# Side-chain substitutions in a minibinder against lysozyme

The binding site on this lysozyme posed a mixed chemical problem. Acidic side chains and exposed backbone lay among prolines, leucines and lysines, so a binder had to satisfy polar groups while covering nonpolar surface. All structures and binding outcomes described here were computed, not measured.

Target sequence: MFNGIDVSRHQGDIDWDSVNPHIDFSMIRAGFGKNNIDAKARRNVSECERLGIPYGLYWFSYALHPEMAKKEAEYLIEFIGEHKPEYPIVYDFEYDTVTHATKNGVSINRQFVLDSTEEFCRTLEEHGFYAMFYTNRDYYQRYYQASKVAEKYDMWYARYSQSAGRKVTLWQYSDKGKLPGISGYVDLDRTERDYPLIIKKNNLNNWR

Starting binder, 71 residues: MKLPRRDGESPESRARRKAIAAELEALMRLISRAIDAISSSPAGGSPSGHRAVQELRRLRRRIQELLVELS

Predicted structure:
Amino acid sequence: MFNGIDVSRHQGDIDWDSVNPHIDFSMIRAGFGKNNIDAKARRNVSECERLGIPYGLYWFSYALHPEMAKKEAEYLIEFIGEHKPEYPIVYDFEYDTVTHATKNGVSINRQFVLDSTEEFCRTLEEHGFYAMFYTNRDYYQRYYQASKVAEKYDMWYARYSQSAGRKVTLWQYSDKGKLPGISGYVDLDRTERDYPLIIKKNNLNNWR
Amino acid sequence: MKLPRRDGESPESRARRKAIAAELEALMRLISRAIDAISSSPAGGSPSGHRAVQELRRLRRRIQELLVELS
């Protein structure tokens, strides 16, 4: 079992030296929407690289159509630059994504979510990155269950219970984590997959 | 773990690489179980428990690097 956290600007200035003994990996928010870089993203990446903490990256979607999800993948690829993440690169579609779409007169349905996820993940793969999507129990059932997208891509699955309740590759199991070096709560994640081995062995994420 | 063939490799050499990879994967599982056991125990919250887990994580990282090189 590999244990990690996921973080954004909402965790503030993390004391990564204090966090390091307690984790195997971190998932870091790079940005959101139309090229908005997370205010702590560069610091979090730099600190993980300094300490040798394996990390992945995610982008919070505000796409109003699948072509914008492709653009969001392109913003994330630009953010990655020559960095060498050892964990997946993730499409994050959540409730605020739907709320934003509604405010802009766009109806979200199953096909919209599937097309947007496909556009994002396919664009990442075409550039040599290990793609993944994030969802929760409700959205999996509504949008992803029994889809070709869920069959093709690994899933980062949120369910705050004693089990994930399904076979998943990356499980967010708590949003109430407490760690030395982080003020307040942090999301807790776990996986049985050795993503650094998989990614490096397959020359993904800028690994040669 | 699937182990790609190397060009010109003898069956004996491939069998040896597969055996070594399998042993390293078994060690990774043992280390992971030790980390989980310490972390879930009362000792896991102590300074010595944290230090032990940190060293086991470093060892697991080194084995992972060997598996990359072996592939």
């Amino acid at each position: 079992m590999f244990n990690g956290i996921d973080v954004s600007r909402h965790q503030g200035d993390i004391d990564w030296d204090s966090v390091n003994p307690h984790i195997d990996f971190s998932m870091i928010r790079a940005g959101f929407g139309k090229n908005n870089i997370d205010a702590k993203a560069r610091r979090n990446v730099s600190e993980c690289e300094r300490l040798g903490i394996p990390y992945g990256l995610y982008w919070f979607s505000y796409a109003l159509h699948p072509e914008m999800a492709k653009k969001e993948a392109e913003y994330l690829i630009e953010f990655i630059g020559e960095h060498k993440p050892e964990y997946p690169i993730v499409y994050d579609f959540e409730y605020d994504t739907v709320t934003h779409a509604t405010k802009n007169g766009v109806s979200i349905n199953r096909q919209f979510v599937l097309d947007s996820t496909e556009e994002f993940c396919r664009t990442l793969e075409e550039h040599g990155f290990y793609a993944m999507f994030y969802t929760n129990r409700d959205y999996y059932q509504r949008y992803y269950q029994a889809s070709k997208v869920a069959e093709k891509y690994d899933m980062w699955y949120a369910r705050y219970s004693q089990s994930a309740g399904r076979k998943v590759t990356l499980w967010q199991y708590s949003d109430k984590g407490k760690l030395p070096g982080i003020s307040g709560y942090v999301d807790l994640d776990r996986t049985e997959r050795d993503y650094p081995l998989i990614i490096k062995k397959n020359n993904l994420n800028n690994w040669r | 773990m699937k182990l790609p063939r190397r060009d010109g490799e003898s069956p004996e050499s491939r069998a040896r690489r597969k055996a070594i990879a399998a042993e390293l994967e078994a060690l990774m599982r043992l280390i992971s179980r030790a980390i989980d056991a310490i972390s879930s125990s009362p000792a896991g919250g102590s300074p010595s428990g944290h230090r032990a887990v940190q060293e086991l994580r470093r060892l697991r990282r080194r084995i992972q690097e060997l598996l990359v090189e072996l592939s």

The starting binder engaged the target mainly through helix 2. Each variant was made from, and compared with, the best design so far, called the parent. Residues belong to the binder unless marked as the target's.

## Q64K

Q64, in helix 2, hydrogen-bonded to target D194 and lay against target P196. In the Q64K variant, predicted binding was far weaker than in the parent. No reliable complex emerged, so contacts could not explain the loss. Lysine might have paired with the aspartate, but a positive charge alone was apparently insufficient.

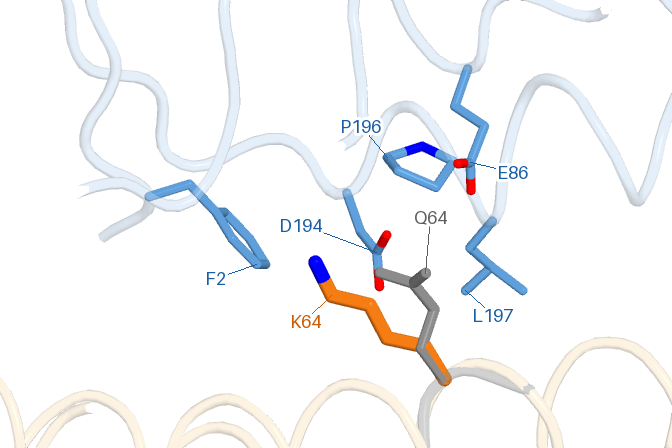
Q64K is overlaid on the parent's pose near target D194, P196 and L197, with the old side chain gray, the new one orange and target residues blue. Dashes in these pictures mark polar contacts in a single prediction; the discussion ignores those that don't recur across predictions.

## R57W/Q64K

This variant combined Q64K with a substitution at R57, a helix 2 residue that formed a salt bridge with target D24 and hydrogen-bonded to the backbone of target P21 and H22. Relative to the parent, R57W/Q64K was predicted to bind far worse. Its placement on the target was uncertain. Tryptophan cannot form a salt bridge, but Q64K had already been damaging alone, leaving the effect of R57W unknown.

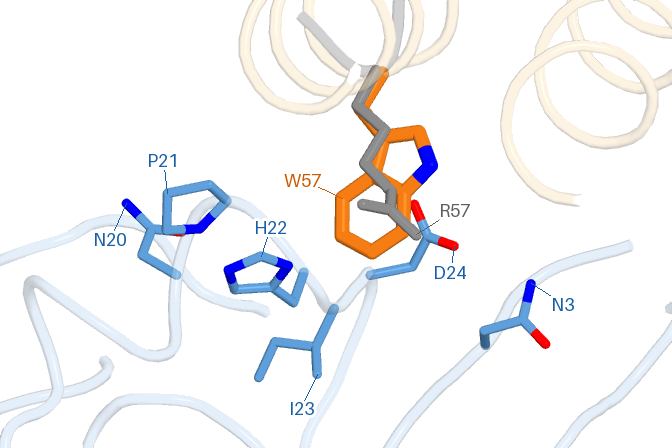
R57W is overlaid on the parent's pose beside target P21, H22 and D24.

## H50S/R60W

In helix 2, H50 rested against target H22, while R60 paired with target D24, touched target F2 and hydrogen-bonded to the backbone of target M1. Our model suggested that H50S/R60W greatly hindered recognition of the target. It gave no dependable binding geometry. Loss of the arginine's polar contacts was a plausible cause, although neither substitution was tested alone.

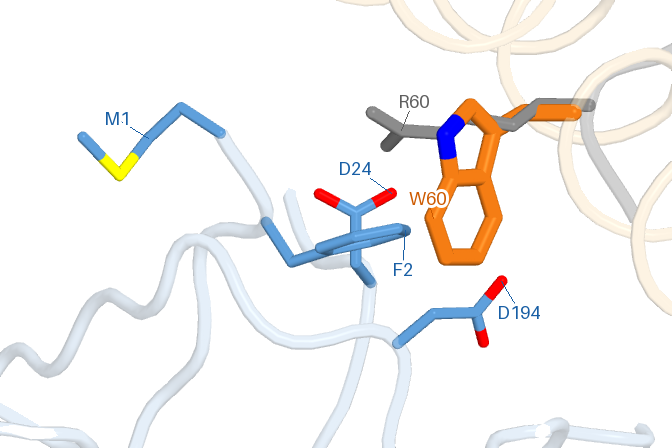
R60W is shown on the parent's pose with target M1, F2 and D24.

## R57G/R61Q

R57 engaged target D24 and the nearby backbone. One turn along, R61 contacted target P54 and formed a salt bridge with target E86, close to the like charge of target K200. Together, R57G/R61Q sharply worsened modelled binding. The variant could not be placed with confidence. Removing both arginines probably cost their charge pairing, and glycine may also have destabilized the helix.

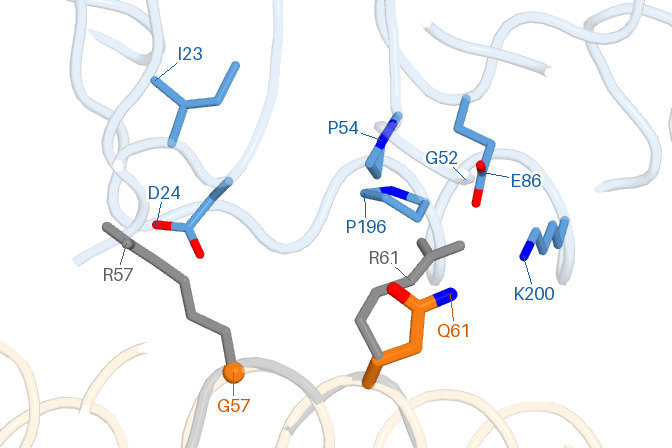
R57G/R61Q is overlaid on the parent's pose near target D24, P54, E86 and K200.

## R61Q/L67Y

R61, the partner of target E86, was replaced along with L67, which met target L197 near the end of helix 2. In the R61Q/L67Y variant, the computed association was much weaker than in the parent. No well-defined complex resulted. Both variants containing R61Q had fared poorly, pointing to the lost salt bridge, though the bulkier tyrosine could have contributed.

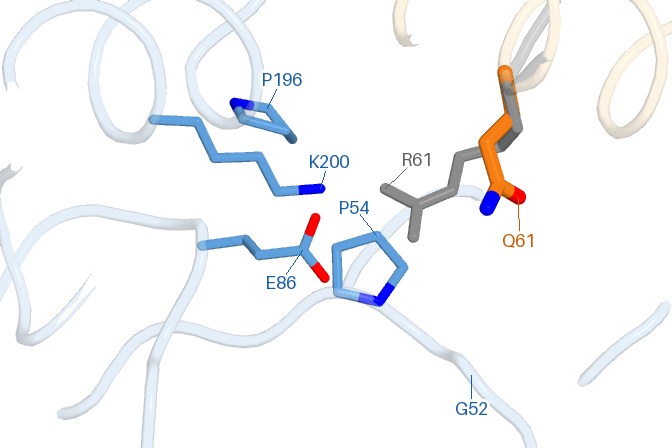
R61Q appears on the parent's pose among target P54, E86 and K200.

## S39R

S39, in helix 1, had no consistent contact with the target. Relative to the parent, S39R was predicted to bind far better, and it became the new parent.

R39 formed a salt bridge with target D24, hydrogen-bonded to the backbone of target P21 and I23, and lay against target H22 and I23. Arginine probably spanned a gap that serine could not, bringing a charged hydrogen-bond donor to a patch rich in acceptors.

Neighbouring contacts also shifted. H50 moved from target H22 to P21, and Q54 lost its packing against that proline. R57 exchanged its hydrogen bond to the backbone of target P21 for bonds to the backbone and side chain of target N20.

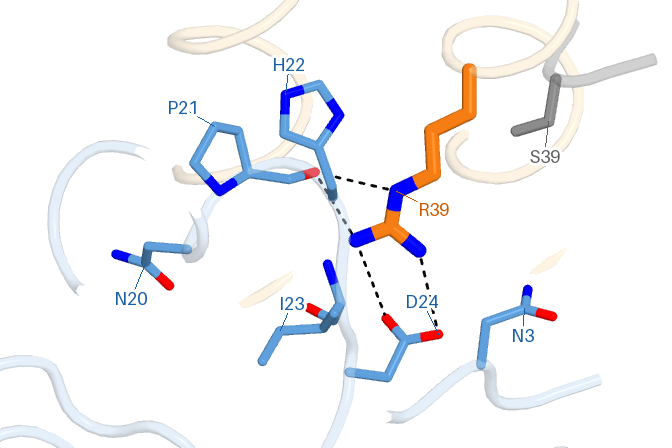
S39R is shown with target P21, H22, I23 and D24.

## D36W/V53E

D36, in helix 1, grazed target M1 and N3, while V53, in helix 2, sat against target P21. Our model suggested that D36W/V53E severely impaired recognition. No trustworthy arrangement of the two chains was found. Glutamate may have been a poor partner for the nonpolar proline ring, or tryptophan may have been too large.

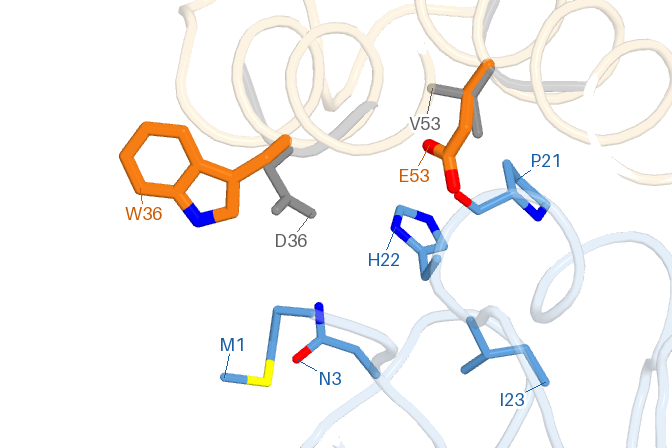
D36W/V53E is overlaid on the parent's pose near target M1, N3 and P21.

## R61E

In this parent, R61 hydrogen-bonded to the backbone of target G52 and paired with target E86, still close to target K200. Reversing its charge with R61E greatly worsened predicted binding. The binder's position was left unresolved. Any attraction to target K200 was probably outweighed by repulsion from target E86 and loss of the backbone hydrogen bond.

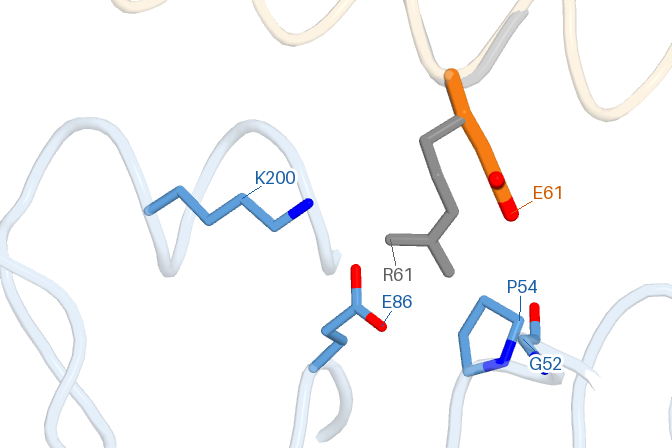
R61E is drawn on the parent's pose with target G52, P54, E86 and K200.

## R39F/R61I

R39 engaged the target segment from P21 to D24, and R61 engaged target G52 and E86. In the R39F/R61I variant, modelled binding was far weaker than in the parent. No credible complex was obtained. Neither hydrophobic side chain could supply hydrogen bonds or salt bridges, a likely explanation for the combined loss.

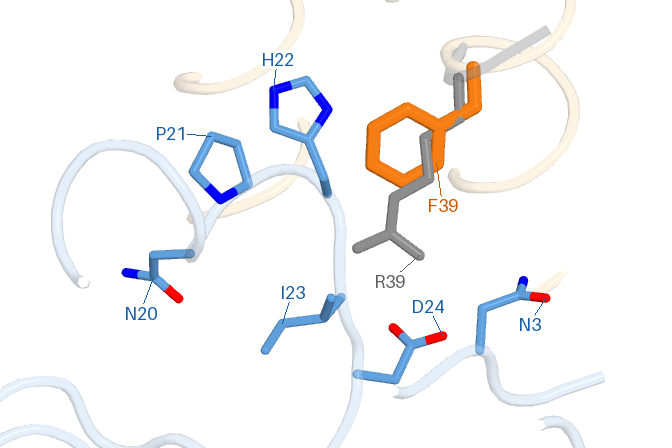
R39F is overlaid on the parent's pose beside target P21, H22, I23 and D24.

## K2R

K2, in the N-terminal loop, hydrogen-bonded through its backbone to target K201. Relative to the parent, K2R was predicted to bind about equally well, and it was not kept. R2 only brushed target K201, suggesting that the original hydrogen bond contributed little.

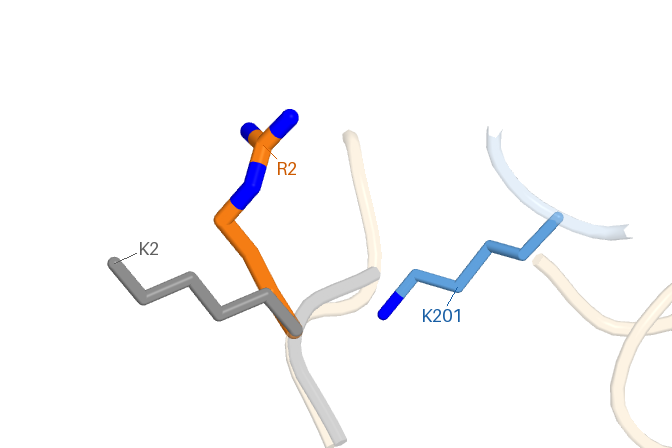
K2R is shown beside target K201.

## G44L/S71Q

The loop residues G44 and S71 made only glancing contact with target H22 and K201, respectively. Our model suggested that G44L/S71Q left recognition essentially unchanged, so the parent was retained. L44 packed against target H22, and Q71 lay against target K201 and hydrogen-bonded to its backbone. These added contacts may have been offset by the cost of ordering flexible segments.

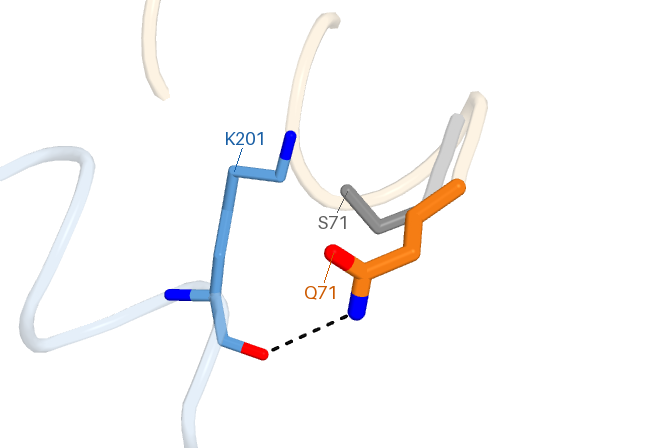
S71Q is shown next to target K201.

## S40A/Q64R

S40, in helix 1, had no persistent target contact, while Q64 hydrogen-bonded to target D194 and touched target L197. Together, S40A/Q64R improved predicted binding, and both substitutions were carried forward.

R64 formed a salt bridge with target D194 and packed against target P196 and L197, whereas A40 still lacked a steady partner. Arginine's longer reach and flat charged group may have suited this patch better than lysine, although Q64K was tested in a different parent. Alanine may also have stabilized helix 1, so neither substitution could be credited alone.

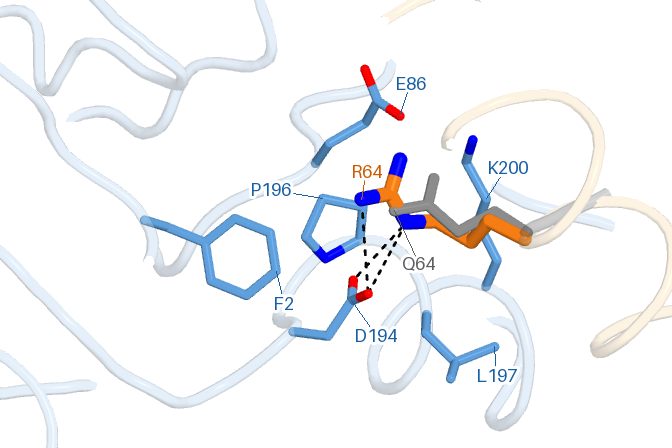
Q64R is shown among target D194, P196 and L197.

## D36N/Q54L

D36 made marginal contact with target M1 and N3, as did Q54, in helix 2, with target N20. In the D36N/Q54L variant, computed binding was stronger than in the parent, and both substitutions were kept.

N36 hydrogen-bonded to target N3 and the backbone of target M1, while L54 settled against target N20 and P21. Unlike aspartate, asparagine can donate hydrogen bonds, and leucine offers nonpolar surface to a proline ring. Either or both could have produced the gain.

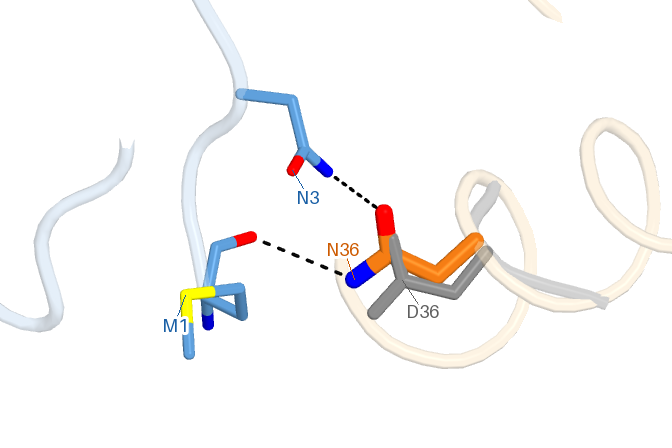
D36N is shown with target M1 and N3.

## R33E/R51A

Neither R33, in helix 1, nor R51, in helix 2, contacted the target consistently. Relative to the parent, R33E/R51A was predicted to bind about the same, and it was not adopted. The new side chains also lacked steady contacts, suggesting that positive charge mattered little away from the interface.

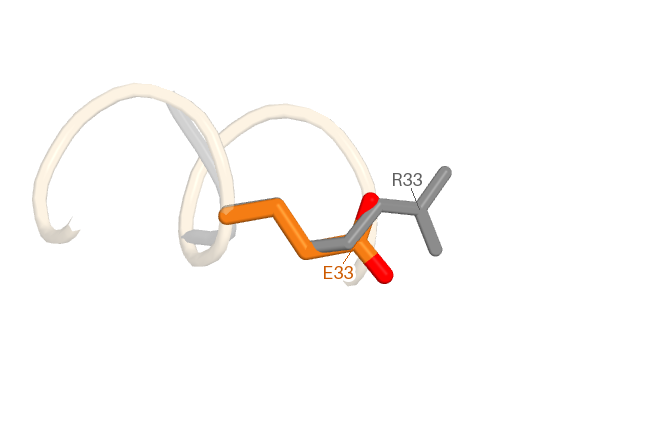
R33E is shown with no target residue close enough to be drawn.

## I35Y

I35, in helix 1, lightly touched target D24. Our model suggested that I35Y strongly hindered recognition, and the parent was retained. The variant had no reliable placement, and the slight original contact did not explain the loss. Tyrosine may have crowded the arginines around target D24 or disturbed the binder's own packing.

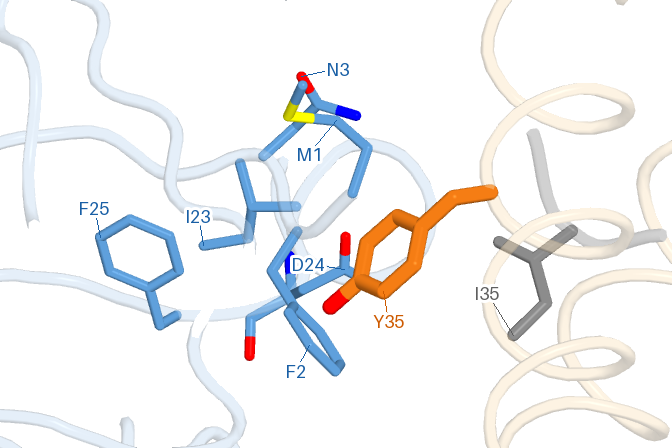
I35Y is overlaid on the parent's pose near target F2, I23, D24 and F25.

## The D36N/S39R/S40A/Q54L/Q64R design

The best design carried these five substitutions. Its interface was modelled with confidence, and it was predicted to bind far better than the starting binder.

Final sequence: MKLPRRDGESPESRARRKAIAAELEALMRLISRAINAIRASPAGGSPSGHRAVLELRRLRRRIRELLVELS

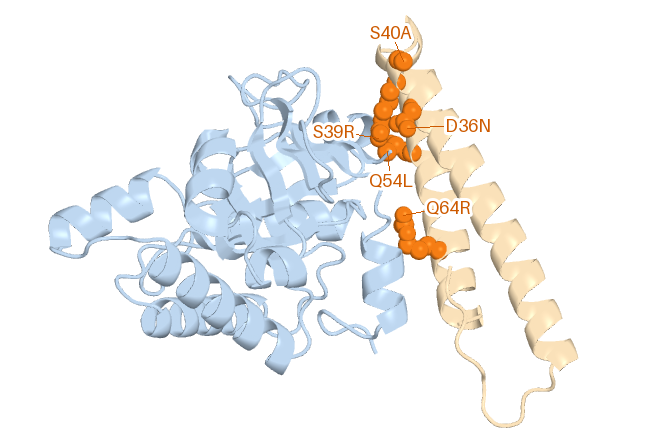
The final complex is shown with the target pale blue, the binder pale orange and the side chains that differ from the start as orange spheres.

Overall, the predictions favored arginines within reach of the target's acids: R39 and R60 at target D24, R61 at target E86, and R64 at target D194. They also favored hydrogen-bond donors facing exposed target backbone, supplied by N36, R39, R57 and R61. Single substitutions supported R39 and R61 most directly, while the other assignments rested on paired changes and modelled contacts.

Around this polar network, the favored design placed H50, V53 and L54 against target P21, L67 against target L197, and V68 against target K200. Apart from the histidine, all of these were aliphatic. The loop substitutions brought no predicted gain.

The predictions argued against glutamate at position 61, tyrosine at 35 and, at least in the starting design, lysine at 64. Less directly, they disfavored replacing interface arginines with uncharged residues, or combining a bulky residue at 36 with an acid at 53.